# Editing a nanobody against a surface-adhesin E family protein

The target was a surface-adhesin E family protein from Paraburkholderia dipogonis, possibly a single domain of it, and the binder was a nanobody.

Target sequence: MIKLAITLTLVGATQLAHAAEWELYSRGSDMSVFVATDRIVRNGDYVETWQKFIYDKPQRTGKKPYNYSIDQITVYCNPAGYALRLHSITYYTKGGNSVDSISGDGPWENIVPDSIAEGVVTRVCRQ

Starting design: QVQLQESGGGLVQPGGSLRLSCAASGTTLSNYFLGWYRQAPGKERELVASIIFNGSTNYAESVEGRFTISRDNVKNTLYLQMNSLKPEDTAMYYCRDYFRDSWGQGTQVTVSS

Predicted starting complex, target first:
């Protein structure tokens, strides 16, 4: 069966045309934080998705300026104790060019009241 | 609630060293994203150094090679080692826990010419 080659071109074109749907979930002192509500993958109590930090002013990583970052995250959606961990951060210029990226699984961080991350629970965890 | 407290500031001669500390009470410092900022009189607050969840660090160009950010998870303390201090390093220094959007009260560093 040779139809497998057809799917690569169609999937690629579809992915390039399909921007993530970013929903604001938190506002810090100098940035806004969004979650990709259309890129959610669920595995039991664990929800994998992406978050975006948009900064009020350009930031720097070394000498390189950046305007936003996109992080790969997992949210633990258990009412006994919500938590979040990061898997990667990619830094971007305003024009969308990647400047730098950092990967490696972070530790679980408890989502506490009044933290930046508290709003993600209502956006990605089932009520 | 996270409450952050800086210490270790003071008056030092050019070329000298200081180590700043930031401790949390009420909970632990997050491992997500921690940073040191500074603000000199009449200037905007600027990021000096940051450390993220995998231990990777980032520095402002003006301090790279002279300052080192680190975290001690046992003591629940964030550090900024400042070597080869210059008069332009004079500022109020603040620690920040980005995950909680928490700031310290600041500690003054003065480098006398």
């Amino acid at each position: 069966m040779i139809k497998l080659a057809i799917t690569l071109t169609l999937v690629g074109a579809t992915q390039l045309a399909h921007a993530a749907e970013w929903e604001l979930y938190s506002r810090g002192s100098d940035m806004s934080v969004f979650v990709a509500t259309d890129r959610i993958v669920r595995n039991g109590d664990y929800v994998e998705t992406w978050q975006k930090f948009i900064y009020d002013k350009p930031q720097r990583t070394g000498k390189k300026p950046y305007n936003y970052s996109i992080d790969q995250i997992t949210v633990y959606c258990n009412p006994a104790g919500y938590a979040l961990r990061l898997h990667s951060i990619t830094y971007y210029t305003k024009g969308g060019n990647s400047v730098d990226s950092i990967s490696g699984d972070g530790p679980w961080e408890n989502i506490v009241p009044d933290s930046i991350a508290e709003g993600v629970v209502t956006r990605v965890c089932r009520q | 609630q996270v409450q952050l407290q800086e210490s270790g500031g003071g008056l030092v001669q050019p070329g000298g060293s200081l180590r700043l500390s930031c401790a949390a009470s009420g909970t632990t410092l997050s491992n997500y994203f921690l940073g040191w900022y500074r603000q000199a009189p009449g200037k905007e607050r600027e990021l000096v150094a940051s450390i993220i969840f995998n231990g990777s660090t980032n520095y402002a160009e003006s301090v790279e090679g002279r300052f080192t950010i680190s975290r001690d998870n046992v003591k629940n303390t964030l550090y900024l080692q400042m070597n080869s201090l210059k008069p332009e390093d004079t500022a109020m220094y603040y620690c920040r826990d980005y995950f909680r959007d928490s700031w310290g009260q600041g500690t003054q560093v003065t480098v006398s010419s």

The starting design met the target with all three binding loops (residues are numbered sequentially along each chain, not by an antibody scheme). In CDR1, Tyr32 lay against target Phe53 and Leu86. In CDR2, Ile52 and the binder's own Phe53 covered the target strand residues Leu86, Ile89 and Ile102. CDR3 reached a target helix at Ile116 and Ala117 and a loop at Ser29 and Asp30.

All structures and outcomes here came from computation, not from an assay. Each candidate was made from the best design so far, called the parent, and compared with it; edits were carried forward only when they improved on that parent.

1. F53L changed the CDR2 phenylalanine that rested on target Leu86, Ile89, Asp105 and Gly106. The edit was predicted to weaken binding greatly and was dropped. The candidate could not be placed reliably on the target, so there were no new contacts to examine. In this parent, the interface may have depended on the broad surface of the ring.

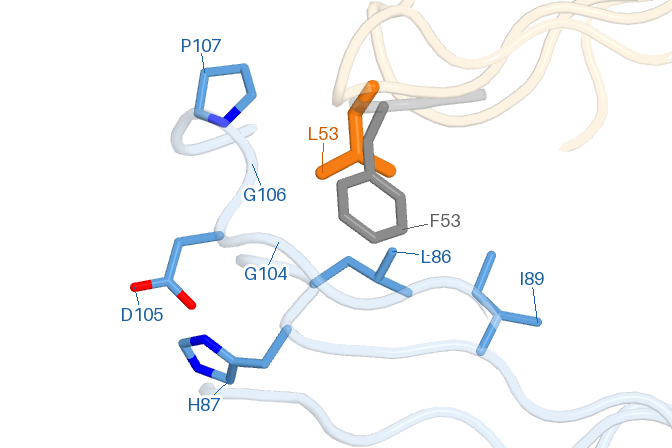
The F53L site, with the old side chain in gray, the new one in orange, and target residues including Leu86, Ile89 and Gly106 in blue. Only one of the repeated predictions is pictured each time, with dashes for its possible hydrogen bonds; the discussion ignores those that don't recur across predictions.

2. Y32R and R100S were made together. Binder Tyr32 touched target Phe53 and Leu86 and hydrogen-bonded to Asp71, while binder Arg100 only grazed target Val112 and Asp114 to Ile116. Predicted binding was sharply reduced, and the parent stayed. No dependable bound arrangement emerged. Putting a charge against nonpolar side chains was a plausible cause, but the two edits could not be judged separately.

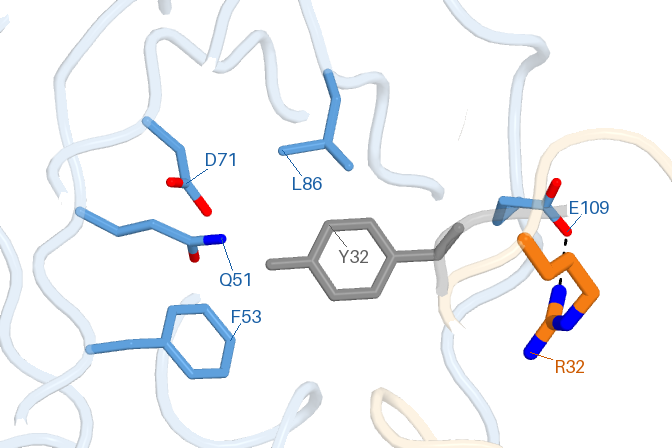
Y32R beside target Phe53, Asp71 and Leu86.

3. I52T put a smaller, more polar residue in place of the CDR2 isoleucine that leaned on target Ile102. Predicted binding was essentially unchanged, so Ile52 remained. Threonine still reached Ile102, probably because it shares isoleucine's branched shape and retains a methyl group.

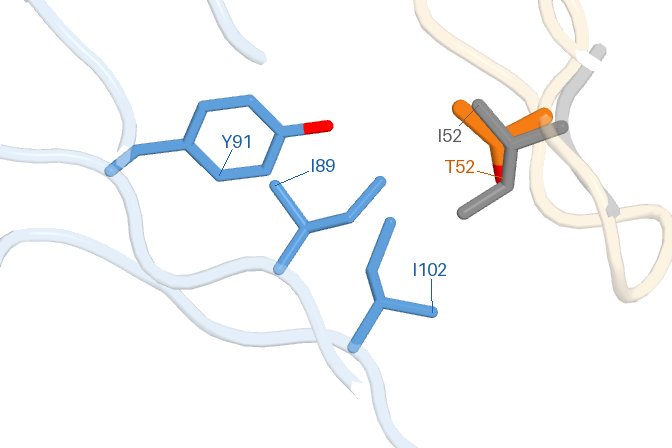
I52T with target Ile89, Tyr91 and Ile102.

4. F33Y added a hydroxyl to a CDR1 ring that had no consistent contact with the target. The candidate was expected to bind about as well as the parent and was not kept. Tyr33 merely brushed target Tyr55, and its hydroxyl apparently found no useful partner.

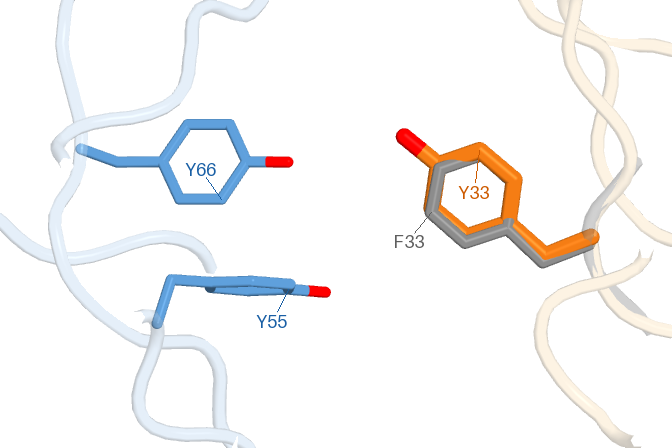
F33Y near target Tyr55 and Tyr66.

5. N58R and F99W altered two loops at once. In CDR2, Asn58 touched target Thr61 and hydrogen-bonded to the backbone of Arg60 and Gly62; in CDR3, Phe99 lay on target Ala117 and shared a backbone hydrogen bond with Ile116. The pair was predicted to strengthen binding, and the candidate became the parent. Arg58 formed a salt bridge with target Asp100 and lay along Ile102. Trp99 kept the backbone bond and spread over target Phe53, Leu84, Glu109, Ile116 and Ala117. Either the new charge pair or the larger ring could have supplied the gain.

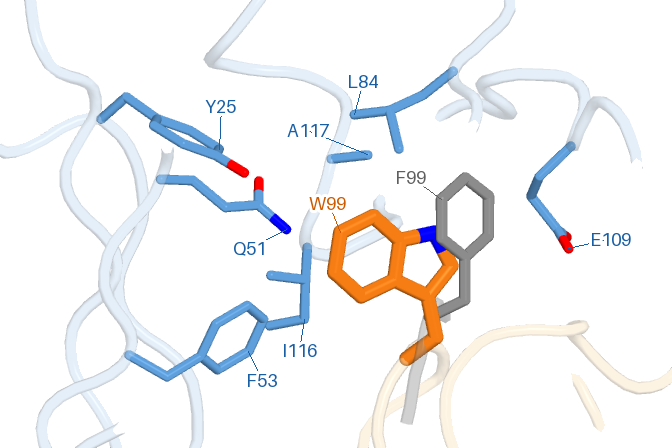
F99W among target Phe53, Leu84, Glu109, Ile116 and Ala117.

6. S30N replaced a CDR1 serine in marginal contact with target Glu109. Predicted binding stayed about level, and the serine was retained. Asn30 came no closer to engaging Glu109. A few contacts shifted elsewhere, but the position seemed too peripheral to matter much.

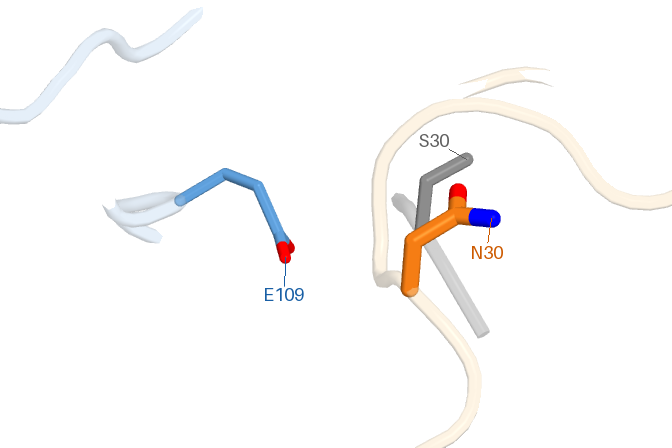
S30N next to target Glu109.

7. Y32F removed the hydroxyl from binder Tyr32, which hydrogen-bonded to target Asp71 while its ring met Phe53, Leu86 and Ile89. The edit had no appreciable effect on predicted binding and was not adopted. Phe32 held on to target Phe53 and Leu86, suggesting that the ring mattered more than the bond. An interface hydrogen bond often adds little, because its partners must first give up bonds to water.

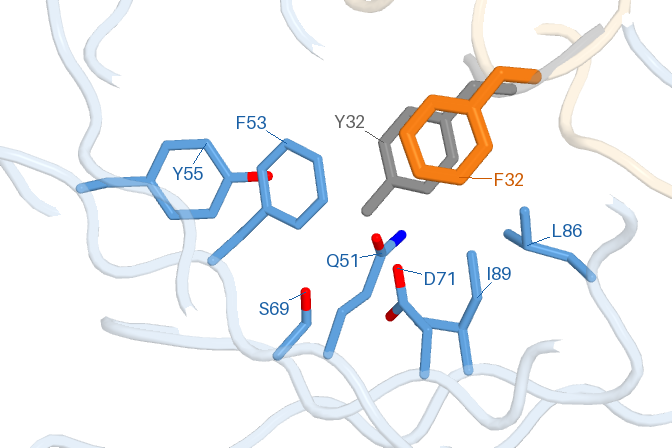
Y32F with target Phe53, Asp71, Leu86 and Ile89.

8. Y98V exchanged a CDR3 tyrosine, which lay against target Tyr55 and hydrogen-bonded to Gln59, for valine. This candidate was expected to be a much stronger binder and became the parent. Val98 only skimmed target Met31, Phe53, Tyr55 and Ile116, so its own contacts did not explain the gain. Elsewhere, binder Tyr32 acquired a hydrogen bond to target Ser69, and binder Leu47 and Arg58 settled on target Thr61. Removing a bulky ring may have let the surrounding surfaces fit more closely.

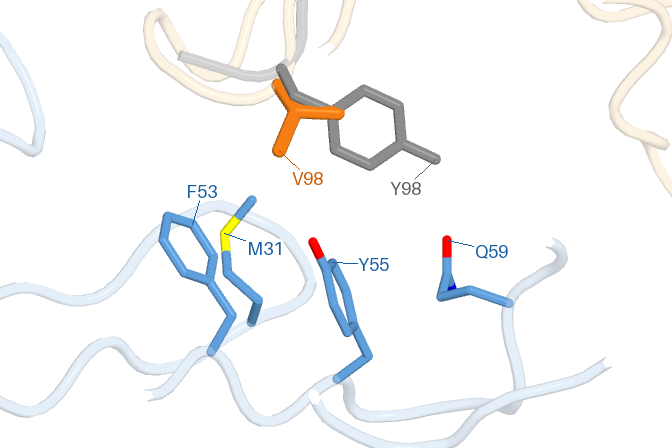
Y98V facing target Met31, Phe53, Tyr55 and Gln59.

9. L29I and R58Y came as a pair. Leu29 in CDR1 scarcely reached target Glu109, whereas Arg58 in CDR2 touched target Thr61 and formed the salt bridge with Asp100. Predicted binding was reduced, and neither edit was kept. Ile29 made no lasting contact, and Tyr58 rested on target Thr61 and Gly62 with no charge to offer Asp100. The lost salt bridge was the likelier cause, although an effect of L29I on loop shape could not be excluded.

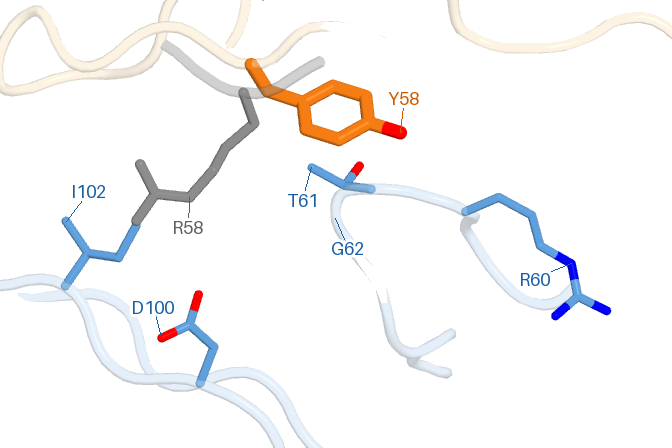
R58Y with target Thr61, Gly62, Asp100 and Ile102.

10. W99T substituted threonine for the CDR3 tryptophan covering target Phe53, Leu84 and Ala117. Little changed in predicted binding, and Trp99 stayed. Thr99 touched target Phe53 and made a backbone hydrogen bond with Ile116. The large ring thus appeared dispensable in this parent, which hinted, without proving it, that N58R had been the more useful edit in candidate 5.

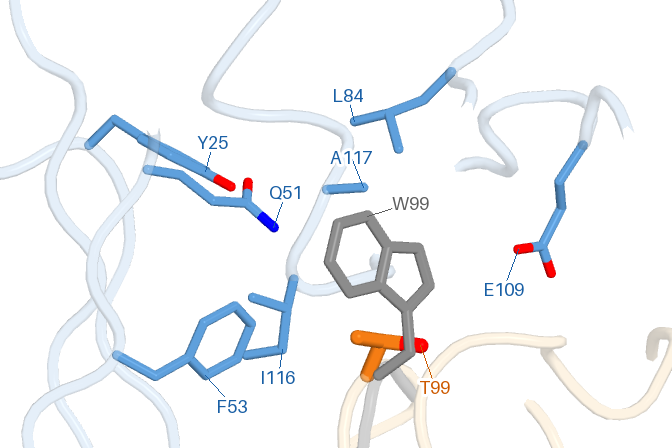
W99T among target Phe53, Leu84, Ile116 and Ala117.

11. Y32W enlarged the ring of binder Tyr32, which by now contacted target Phe53, Asp71, Leu86 and Ile89 and hydrogen-bonded to Ser69 and Asp71. A far weaker binder was predicted, and the edit was discarded. Trp32 retained only target Phe53 and Leu86, and several binder contacts with the target loop from Arg60 to Lys63 disappeared. The double ring probably fitted the site poorly and shifted the nanobody.

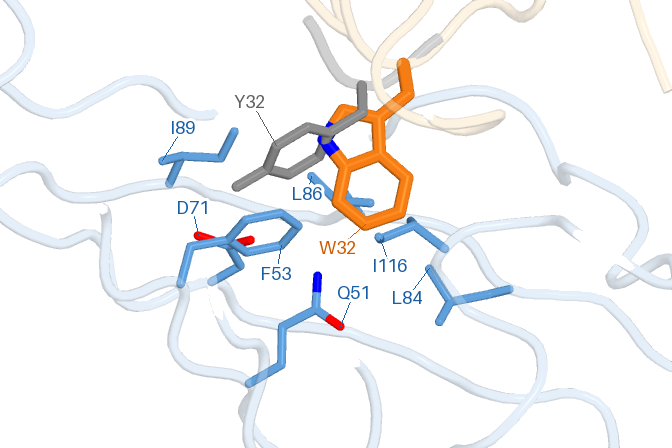
Y32W beside target Phe53, Asp71, Leu86 and Ile89.

12. Y32F was tried again, now in a parent whose Tyr32 bonded to both Ser69 and Asp71 of the target. Predicted binding was about the same, so tyrosine remained. Phe32 lay against target Phe53, Leu86 and Ile89. Since both hydrogen bonds could be spared, tryptophan's poor showing more likely reflected its size and shape than the missing hydroxyl.

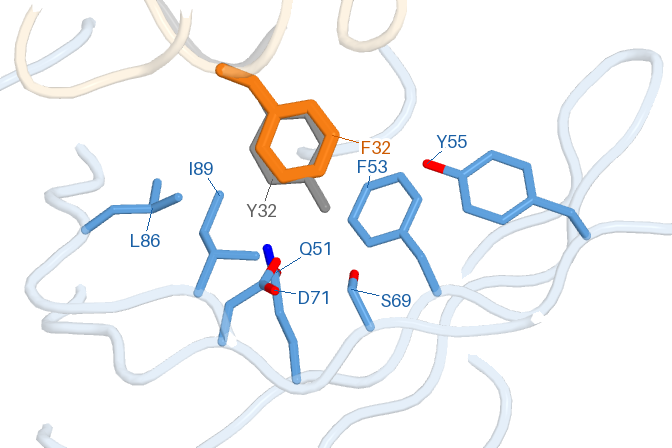
Y32F with target Phe53, Ser69, Asp71, Leu86 and Ile89.

13. F53L was also repeated, in a parent carrying N58R, Y98V and F99W. Here binder Phe53 contacted target Leu86 through Ile89, along with Ile102, Gly104 and Gly106. Predicted binding was improved, making this candidate the parent. Leu53 kept target Leu86, Ser88, Ile89 and Ile102, while binder Phe33, Leu47 and Ser50 gained contacts with target Thr61 or Gly62. The smaller nonpolar side chain may have allowed a closer approach to that loop once other positions held the nanobody in place. The contrast with candidate 1 showed that an edit's effect could reverse with its background.

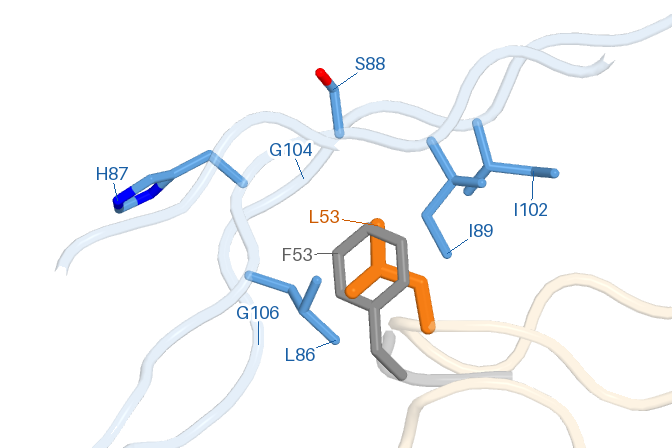
F53L against target Leu86, Ser88, Ile89 and Ile102.

14. Y32V put a short, branched side chain in place of binder Tyr32, which still met target Phe53, Leu86 and Ile89 and bonded to Ser69 and Asp71. The edit was predicted to weaken binding severely and was dropped. Val32 touched only target Leu86 and Glu109, and binder Phe33 and Leu47 lost contacts with the target loop around Thr61. Valine was presumably too short to fill the space that a six-membered ring had occupied.

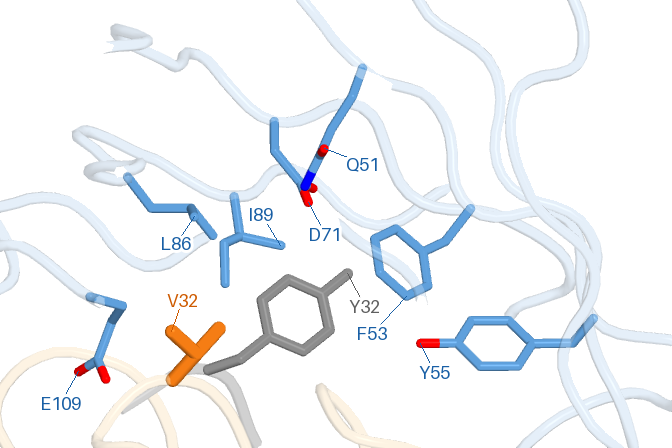
Y32V near target Phe53, Asp71, Leu86 and Glu109.

15. N54E introduced a negative charge at the CDR2 asparagine that hydrogen-bonded to the backbone of target Ser103. The candidate was expected to be neither clearly stronger nor clearly weaker, and Asn54 was retained. Glu54 gave up the bond and rested on target Gly106, while binder Ile52 picked up target Tyr91. These small changes may have offset one another.

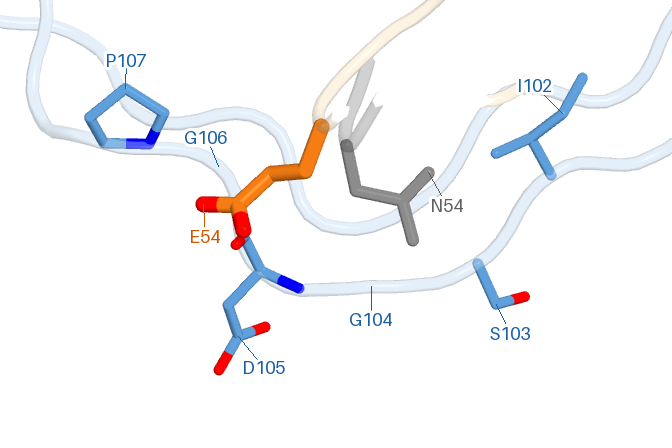
N54E alongside target Ile102, Ser103 and Gly106.

16. D101N neutralized a CDR3 aspartate that touched target Gly28, Ser29 and Ile116, hydrogen-bonded to the backbone and side chain of Ser29, and sat near the like charge of Asp30. The result was expected to be a weaker binder, so the parent stood. Asn101 kept the hydrogen bonds but fitted less snugly against target Ser29, and binder Glu61 and Val98 lost touch with target Lys63 and Tyr55, respectively. Removing an apparent repulsion did not help, and the contacts did not clearly show why.

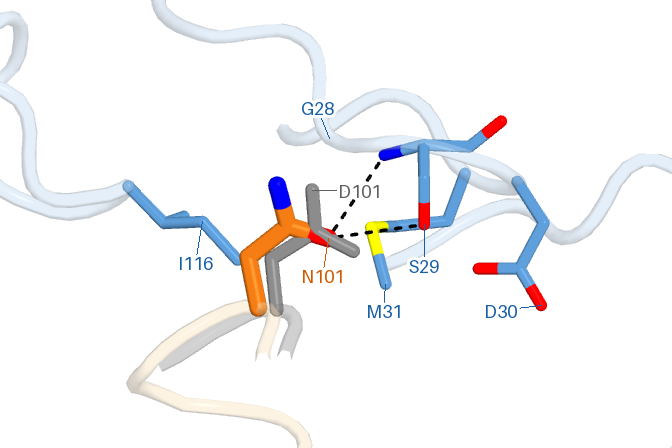
D101N with target Gly28, Ser29, Asp30 and Ile116.

The best design was candidate 13, which carried F53L, N58R, Y98V and F99W. It was predicted to bind far more strongly than the starting design, and its interface was modelled with confidence.

Final design: QVQLQESGGGLVQPGGSLRLSCAASGTTLSNYFLGWYRQAPGKERELVASIILNGSTRYAESVEGRFTISRDNVKNTLYLQMNSLKPEDTAMYYCRDVWRDSWGQGTQVTVSS

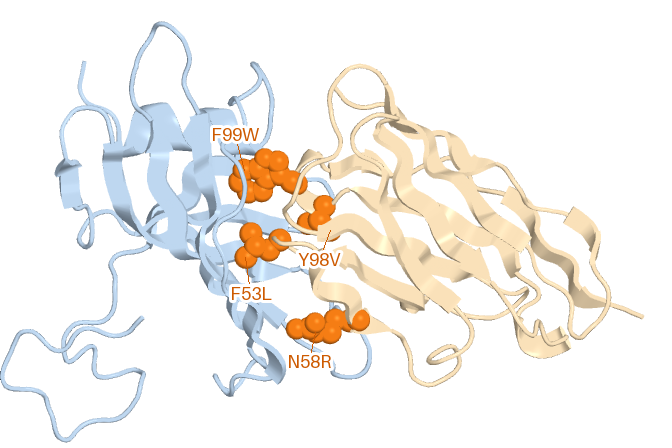
The final complex, with the target in pale blue, the binder in pale orange, and side chains that differ from the start as orange spheres.

Taken together, the predictions favored side chains sized to fit the target's nonpolar strand surface, with polar contacts to the flanking loops. The clearest preference was for a single aromatic ring, tyrosine or phenylalanine, at binder position 32 against target Phe53, Leu86 and Ile89. At binder position 98, compact valine was much preferred to tyrosine. Binder position 53 suited a nonpolar residue over target Leu86, Ile89 and Ile102, with leucine favored only in the parent that already held the other retained edits. Among the polar contacts, the predictions favored aspartate at binder position 101 beside target Ser29 and, less certainly, arginine at 58 opposite target Asp100.

Binder positions 30, 33, 52, 54 and 99 tolerated the single edits tried there. The changes to avoid, according to the predictions, were tryptophan, valine and probably arginine at 32, asparagine at 101, and probably tyrosine in place of Arg58.